Designing a nanobody against a gammaproteobacterial toxin

A tryptophan, with its broad aromatic ring, marks the largely helical site on our target, a toxin from Gammaproteobacteria. The binder is a nanobody whose loops, CDR1, CDR2 and CDR3, extend from a supporting framework. Every structure and outcome here is computed, not measured.

Target sequence: MTLQIHKQALAEQDLLDIWLYSYQQWGEAQADHYLDELNTAMQGLIDYPLAYRERLEFSPPVRICHHARHLIVYVVAERYLHIVRVLHESMDIEVLLSD

Starting nanobody: QVQLVESGGGSVQAGGSLRLSCAASGSLFEFLLAGWYRQAPGKQRELVAAISIGGGAAYADFVKGRFTISRDNAKNTVYLQMNSLKPEDTAVYYCKASLDPLYFSSGRYDYWGQGTQVTVSS

A model of the two together, with the target as the first chain:
Amino acid sequence: MTLQIHKQALAEQDLLDIWLYSYQQWGEAQADHYLDELNTAMQGLIDYPLAYRERLEFSPPVRICHHARHLIVYVVAERYLHIVRVLHESMDIEVLLSD
Amino acid sequence: QVQLVESGGGSVQAGGSLRLSCAASGSLFEFLLAGWYRQAPGKQRELVAAISIGGGAAYADFVKGRFTISRDNAKNTVYLQMNSLKPEDTAVYYCKASLDPLYFSSGRYDYWGQGTQVTVSS
Repeated sequence: MTLQIHKQALAEQDLLDIWLYSYQQWGEAQADHYLDELNTAMQGLIDYPLAYRERLEFSPPVRICHHARHLIVYVVAERYLHIVRVLHESMDIEVLLSD
Repeated sequence: QVQLVESGGGSVQAGGSLRLSCAASGSLFEFLLAGWYRQAPGKQRELVAAISIGGGAAYADFVKGRFTISRDNAKNTVYLQMNSLKPEDTAVYYCKASLDPLYFSSGRYDYWGQGTQVTVSS
């Protein structure tokens, strides 16, 4: 049984912001390519959903996969792998995830 | 089916201003990402400006602060305010909107307008 990916609303907003920033810095082709890389990384989590430890310092606990310049923040529940956020590695994740 | 209708193009003298509008019709969809592209004769279509549903925007380097993209979500409309126009800005301007930009590489959820001509005279 394969988990299904569900992106939460804030994660979708994060991805839009990443595209805009990447476009501004490196242009459309690179922005498209980077978003494809992130999507591939998120799809790849299905194969090893528990490979990253649960971070109990957050409520609810989350798992974090570091891909390139971003952190893919997710949880596994029932038949879904929920993408909670996609945050730049320099961001203060304790502040951003307290909401 | 979503249809994008551009308006506001036309002829203007160098230094003038135009405001382009792009209204979505037909379907009750919200654009997650929308933008303006332009194509001059003999050139490739190039992105001018993009805006997300949350209001974040990006601009091509050649804009240099002269254009402003904005959106009115209640009217499902995207605008491009073009100031300090130059003859080099002469092109057909196309509106593009995406309902699901997470499939960027495929273009499956992208919609294009038919274009509006902008002509800037010396």

Numbering is sequential along each chain and follows no antibody scheme. Replacements are always in the binder. Each design is built on, and compared with, the best design so far, and its replacements are carried forward only where stated.

Design 1. Problem: Should we expect Leu32 to Pro, Leu33 to Asp and Ser105 to Phe to boost binding? Solution: No, expect a steep decline. In CDR1, Leu32 originally rests on target Leu16, and Leu33 on target Trp19 and Leu20; Ser105 in CDR3 hydrogen-bonds to target Asp36. The variant has no reliable placement. Burying a charge at 33 may be costly, but any of the replacements could be responsible.

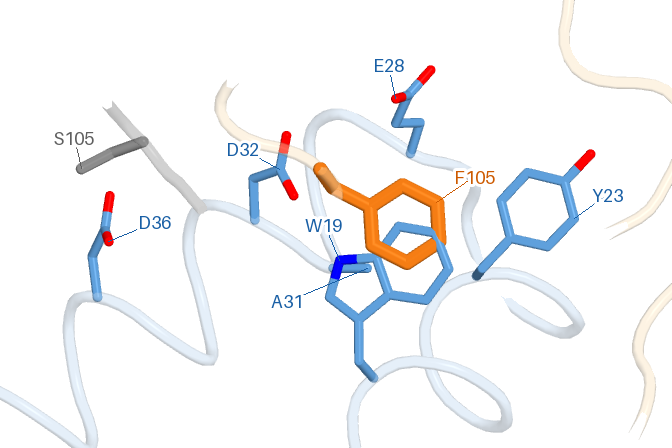
Ser105 to Phe, overlaid on the earlier pose near target Trp19, Asp32 and Asp36, with the old side chain gray, the new one orange and target residues blue. Throughout, dashed lines are the polar contacts of just the one model drawn; the text counts only contacts that most of the models share.

Design 2. Problem: Do Gly54 to Ser and Ala58 to Gln, both in CDR2, improve predicted binding? Solution: No, they bring a large regression. Gly54 only grazes target Gln13, while Ala58 nestles against target Tyr23 and Gln24. Both side chains grow, and the docking becomes uncertain. Crowding is plausible, though this pair cannot tell us where.

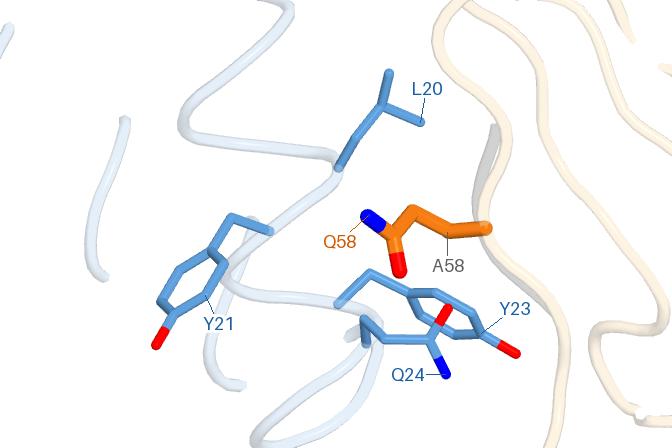
Ala58 to Gln, overlaid on the earlier pose beside target Leu20, Tyr23 and Gln24.

Design 3. Problem: Is the variant with Ala50 to Val, Gly56 to Val and Leu102 to Tyr predicted to be better, worse or tied? Solution: Worse. In CDR2, Ala50 skims target Trp19 and Leu20, and Gly56 skims that same leucine. Leu102 in CDR3 leans on target Lys7 and Leu15. Added bulk at all three positions leaves no dependable pose, so the blame cannot be divided.

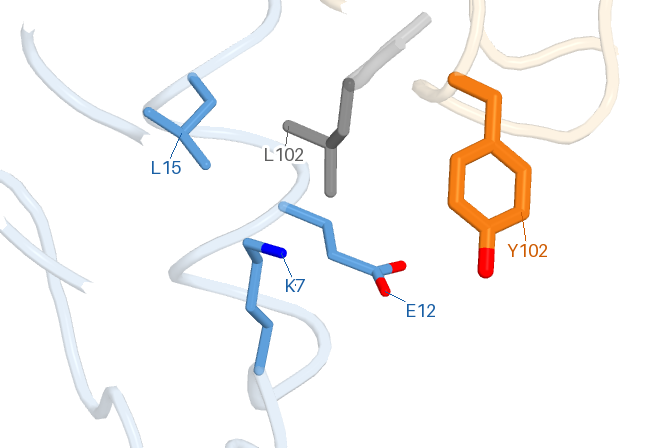
Leu102 to Tyr, with target Lys7, Glu12 and Leu15.

Design 4. Problem: Do Leu32 to Tyr, Ile51 to Phe and Ala58 to Tyr weaken or strengthen the modelled association? Solution: They weaken it greatly. Aromatic rings replace the contacts with target Leu16 at 32 and target Tyr23 and Gln24 at 58; Ile51 in CDR2 has no lasting contact to lose. The complex is no longer convincingly placed, perhaps because a ring does not fit.

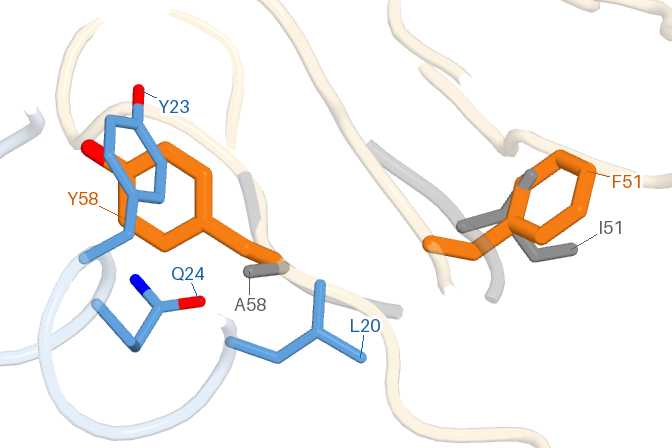
Ala58 to Tyr and Ile51 to Phe, overlaid on the earlier pose near target Leu20, Tyr23 and Gln24.

Design 5. Problem: Would adopting Gly56 to Asp, Tyr59 to Phe and Leu102 to Ile improve our predicted binder? Solution: No, it is a major setback. Tyr59 in CDR2 bonds to target Gln24 through a backbone hydrogen bond, which Phe could in principle keep. A charge near target Leu20, or altered branching beside target Leu15, may matter, but without a trustworthy pose the cause stays open.

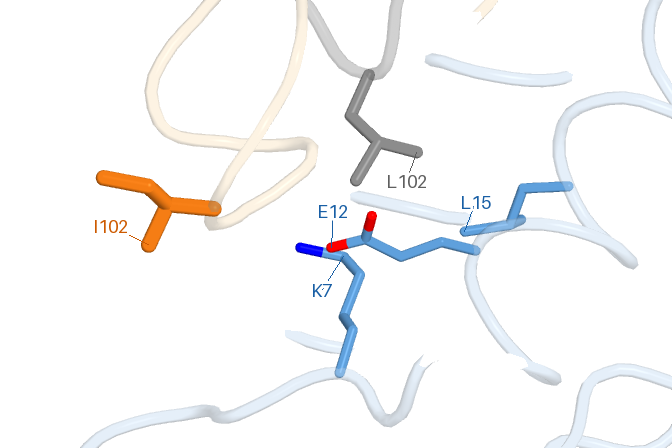
Leu102 to Ile, overlaid on the earlier pose with target Lys7, Glu12 and Leu15.

Design 6. Problem: Should we expect Ala58 to Gln alone to boost binding? Solution: No, expect a sharp decline. This replacement is enough to unsettle the docking without the Ser54 of design 2. The space against target Tyr23 and Gln24 probably suits a methyl group and little more, which also fits the result with Tyr58.

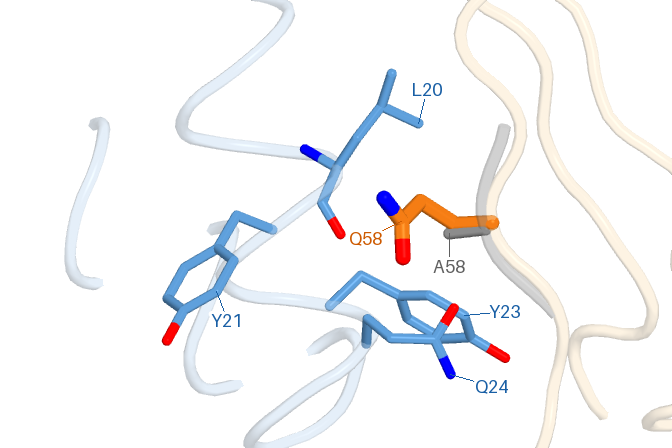
Ala58 to Gln, overlaid on the earlier pose with target Leu20, Tyr21, Tyr23 and Gln24.

Design 7. Problem: Does Leu32 to Ile represent an improvement in computed binding? Solution: No, a severe regression. Ile is as large and as hydrophobic as Leu, but branches closer to the backbone, which may spoil the fit against target Leu16. No credible pose emerges, so hydrophobicity alone seems insufficient here.

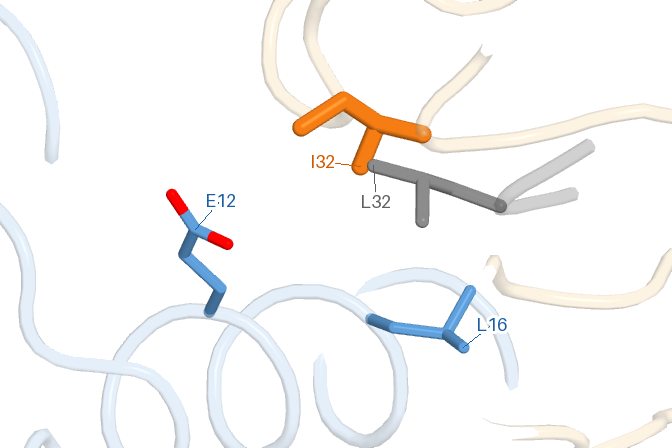
Leu32 to Ile, with target Glu12 and Leu16.

Design 8. Problem: Which prediction fits Ile53 to Pro: better, worse or a tie? Solution: Much worse. Ile53 in CDR2 merely brushes target Leu16, so lost contact hardly explains why the placement becomes doubtful. Proline restricts the backbone and removes its amide hydrogen, and may distort the loop.

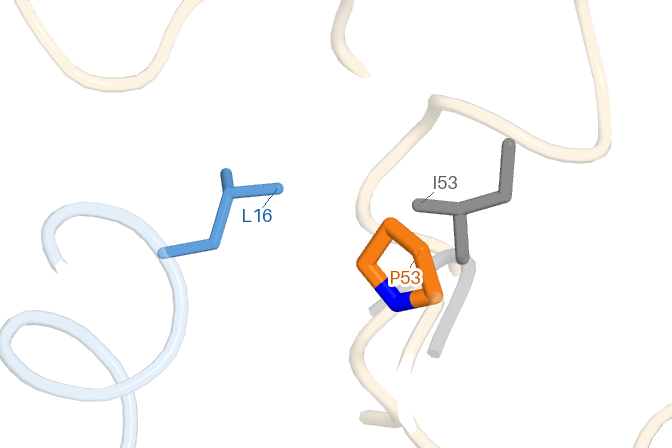
Ile53 to Pro, beside target Leu16.

Design 9. Problem: Do Gly56 to Tyr, Tyr59 to Phe and Ser105 to Asn weaken or strengthen the predicted association? Solution: They weaken it substantially. A large ring replaces the glycine near target Leu20, position 59 loses its hydroxyl, and a longer amide replaces the serine bonded to target Asp36. The docking is too uncertain to show which matters.

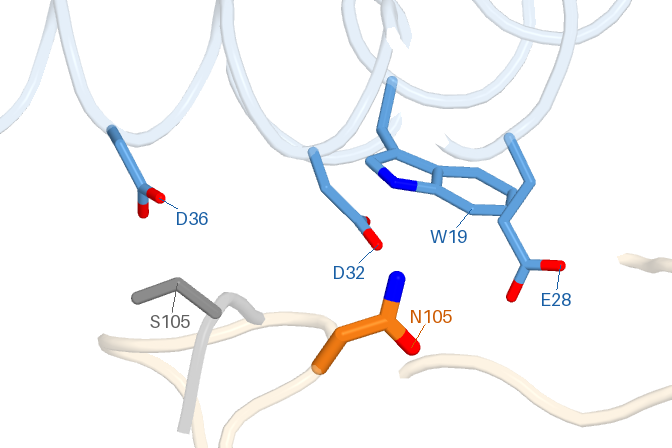
Ser105 to Asn, overlaid on the earlier pose with target Trp19, Asp32 and Asp36.

Design 10. Problem: Would switching to Leu32 to Gly, Tyr59 to Pro and Phe104 to Tyr improve predicted binding? Solution: No, a setback. Gly removes the side chain lying on target Leu16, and Pro constrains the backbone near target Gln24. Phe104 in CDR3 sits against target Trp19, Asp32 and Leu35, where Tyr adds a hydroxyl. Any of these could explain the poorly defined pose.

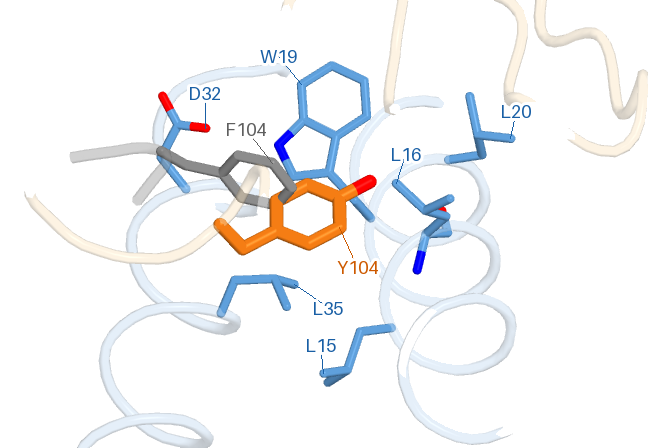
Phe104 to Tyr, overlaid on the earlier pose among target Trp19, Asp32 and Leu35.

Design 11. Problem: Should we expect Ser52 to Lys and Ala58 to Leu to boost binding? Solution: No, expect a large decline. A long, charged side chain replaces the CDR2 serine touching target Leu16, and position 58 grows again. The unreliable docking fits a shortage of room at 58, though Lys52 may contribute.

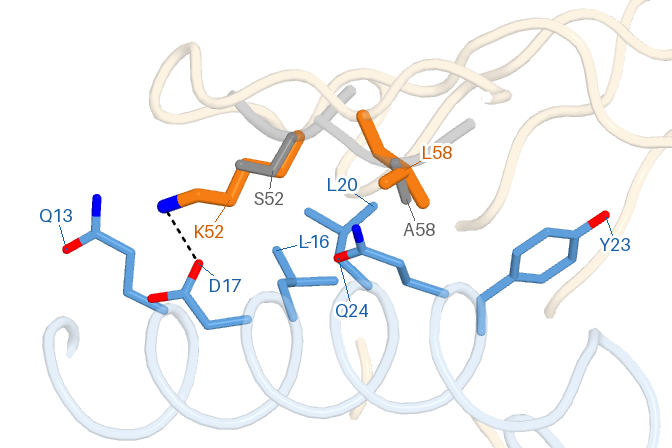
Ser52 to Lys and Ala58 to Leu, with target Leu16, Asp17, Leu20, Tyr23 and Gln24.

Design 12. Problem: Does Leu32 to Lys improve modelled binding? Solution: Yes, greatly. Where Leu rests on target Leu16, Lys forms a salt bridge with target Glu12. Its flexible chain and positive tip probably suit this border between hydrophobic and acidic surface; Ile, Pro, Tyr and Gly offer no such charge. This becomes the best design so far, and Lys32 is carried forward.

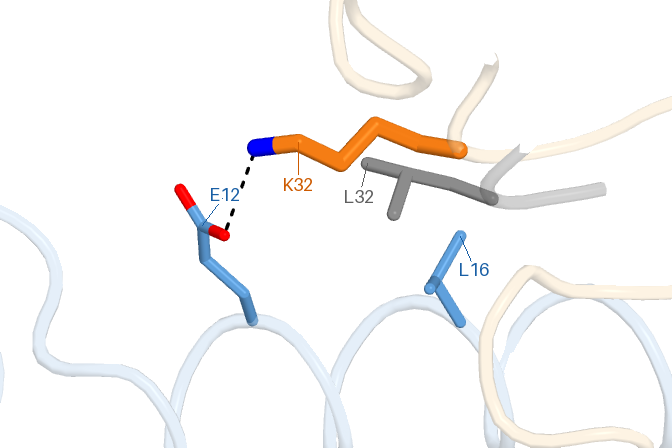
Leu32 to Lys, with target Glu12 and Leu16.

Design 13. Problem: Is Ser52 to Thr with Ser105 to Ile predicted to be better, worse or tied? Solution: Worse. Thr52 keeps the contact with target Leu16 and adds target Leu20. Ile105, however, gives up the hydrogen bond to target Asp36 and finds no stable partner. That uncompensated loss may outweigh the added packing.

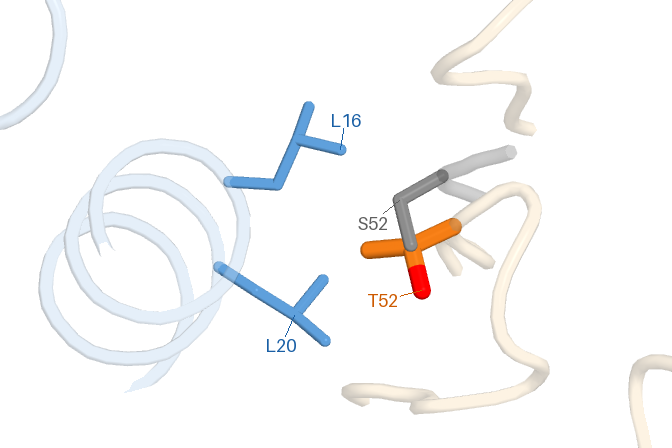
Ser52 to Thr, with target Leu16 and Leu20.

Design 14. Problem: Do Ser52 to Thr, Pro101 to Val and Ser105 to Ile weaken or strengthen the computed association? Solution: They strengthen it. Pro101 in CDR3 touches only target Leu16, whereas Val reaches target Leu15, Leu16, Trp19 and Leu35. Ile105 now lies against target Trp19, Asp32, Leu35 and Asp36. Thr52 shifts to target Leu20, and binder Ala50 settles on target Tyr23. Only Val101 separates this from design 13, so it makes the difference in this background, perhaps by letting the loop seat on the hydrophobic patch. All three replacements are carried forward.

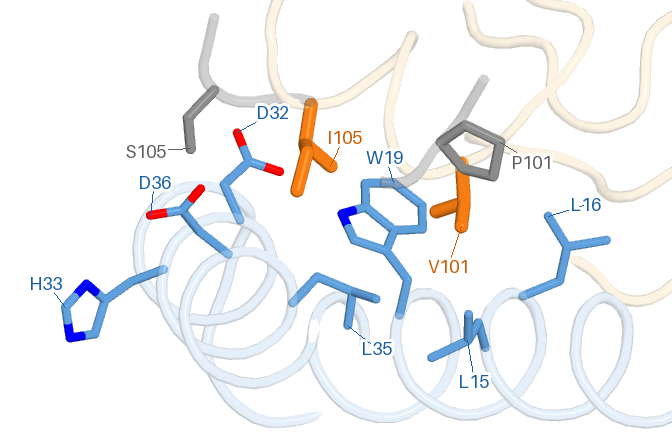
Ser105 to Ile and Pro101 to Val, with target Leu15, Leu16, Trp19, Asp32, Leu35 and Asp36.

Design 15. Problem: Would adding Ile53 to Val and Phe104 to Trp improve our predicted binder? Solution: Yes, an improvement. Val53 grazes target Leu16 just as Ile does. Trp104, like the Phe before it, lies against target Trp19, while binder Ile105 loses touch with that residue. The broader ring may cover it better, but neither replacement is tested alone. Both are carried forward.

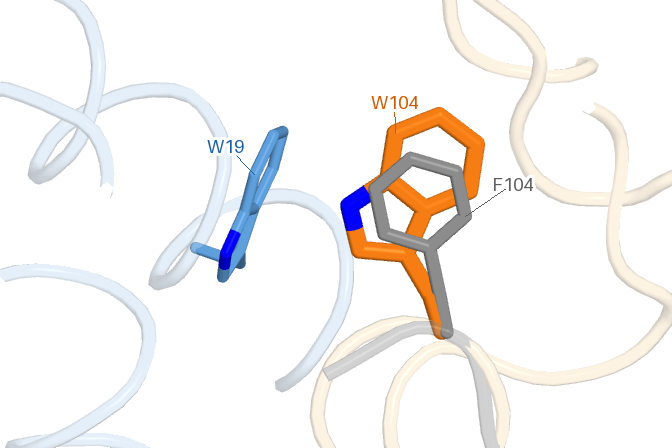
Phe104 to Trp, beside target Trp19.

Design 16. Problem: Should we expect Tyr103 to Leu and Tyr109 to Asn to boost binding? Solution: No, expect essentially no change. Neither CDR3 position holds a lasting contact with the target before or after, which probably makes these rings dispensable.

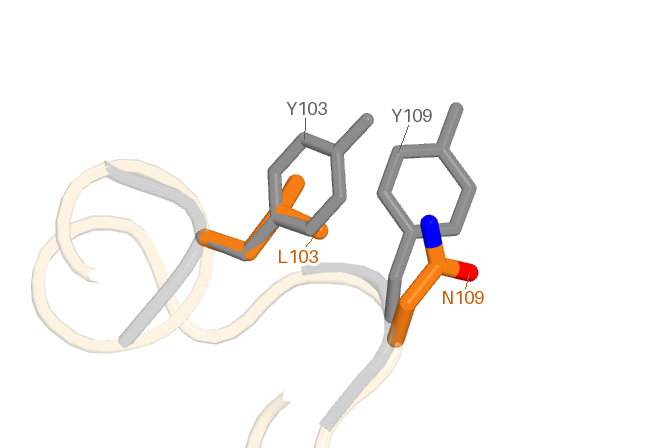
Tyr103 to Leu and Tyr109 to Asn, with no target residue close enough to draw.

Design 17. Problem: Do Leu33 to Val, Thr52 to Ser and Val53 to Ile improve predicted binding? Solution: No, they are a regression. The shorter Val33 keeps target Leu16 but loses target Trp19. Ser52 moves from target Leu20 to Leu16, and Ile53 still only brushes that residue. Binder Lys32 and Ala50 lose their packing on target Leu16 and Tyr23, respectively, although Ile105 regains target Trp19. Thinner packing overall is a plausible cause.

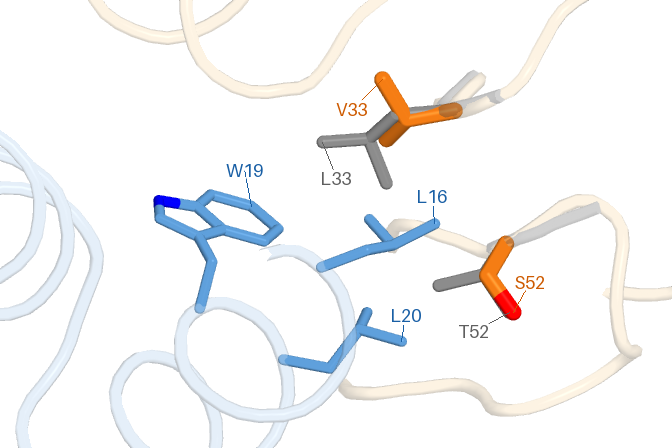
Leu33 to Val and Thr52 to Ser, with target Leu16, Trp19 and Leu20.

Design 18. Problem: Which prediction fits Glu30 to Ser, Ser98 to Ala and Arg108 to Ser: better, worse or a tie? Solution: Roughly a tie. Position 30 in CDR1 and positions 98 and 108 in CDR3 have no steady partners either way. The salt bridge from binder Lys32 to target Glu12, absent in the best design so far, reappears without a clear benefit.

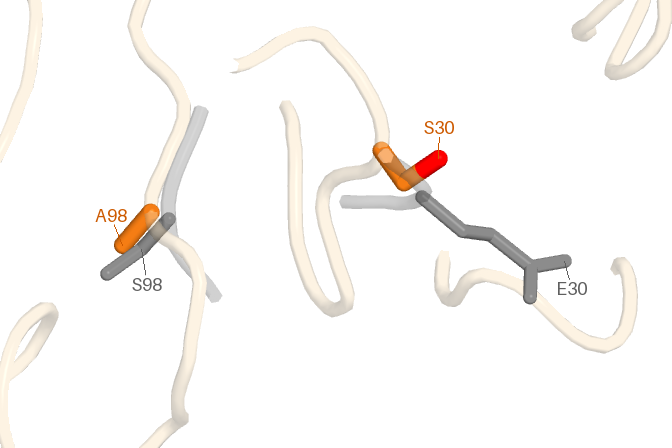
Glu30 to Ser and Ser98 to Ala, with no target residue in drawing range.

Design 19. Problem: Does Leu99 to Arg weaken or strengthen the modelled association? Solution: It does neither appreciably. Neither side chain at this CDR3 position engages the target consistently, so the new charge apparently has nothing to pair with.

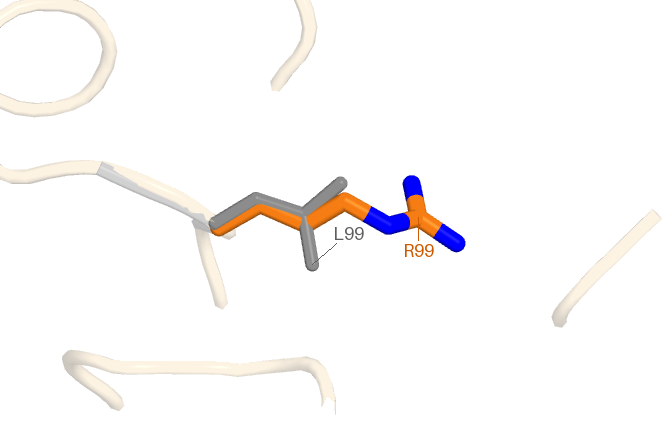
Leu99 to Arg, with no target residue near enough to show.

The best overall is design 15, which carries Lys32, Thr52, Val53, Val101, Trp104 and Ile105. Its interface is confidently modelled, and it is predicted to bind far better than the starting nanobody.

Final nanobody: QVQLVESGGGSVQAGGSLRLSCAASGSLFEFKLAGWYRQAPGKQRELVAAITVGGGAAYADFVKGRFTISRDNAKNTVYLQMNSLKPEDTAVYYCKASLDVLYWISGRYDYWGQGTQVTVSS

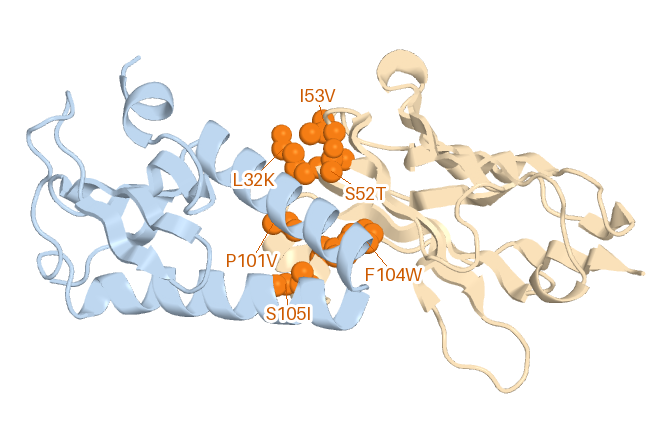
The final complex, with the target pale blue, the binder pale orange and side chains that differ from the start as orange spheres.

What does this target want? The predictions favor hydrophobic cover around its Trp19 and neighboring leucines, supplied by binder Leu33, Ala50, Val101 and Trp104. Thr52 on target Leu20 and Ile105 on target Asp32, Leu35 and Asp36 extend that cover, though the pair improves the prediction only alongside Val101. At binder position 32, the predictions favor Lys, which can reach target Glu12 but lies on target Leu16 in the final model.

The favored design also keeps a small Ala58 against target Leu20, Tyr23 and Gln24. Backbone hydrogen bonds link binder Leu47, Val48 and Ala60 to target Tyr23, and binder Tyr59 to target Gln24, while framework Tyr37 hydrogen-bonds to target Glu28. The predictions argue against Ile at 32, Pro at 53 and Gln at 58, and less directly against other bulky residues at 58 or a shorter one at 33. The replacements tried away from the interface, at binder positions 30, 98, 99, 103, 108 and 109, offer no clear predicted gain.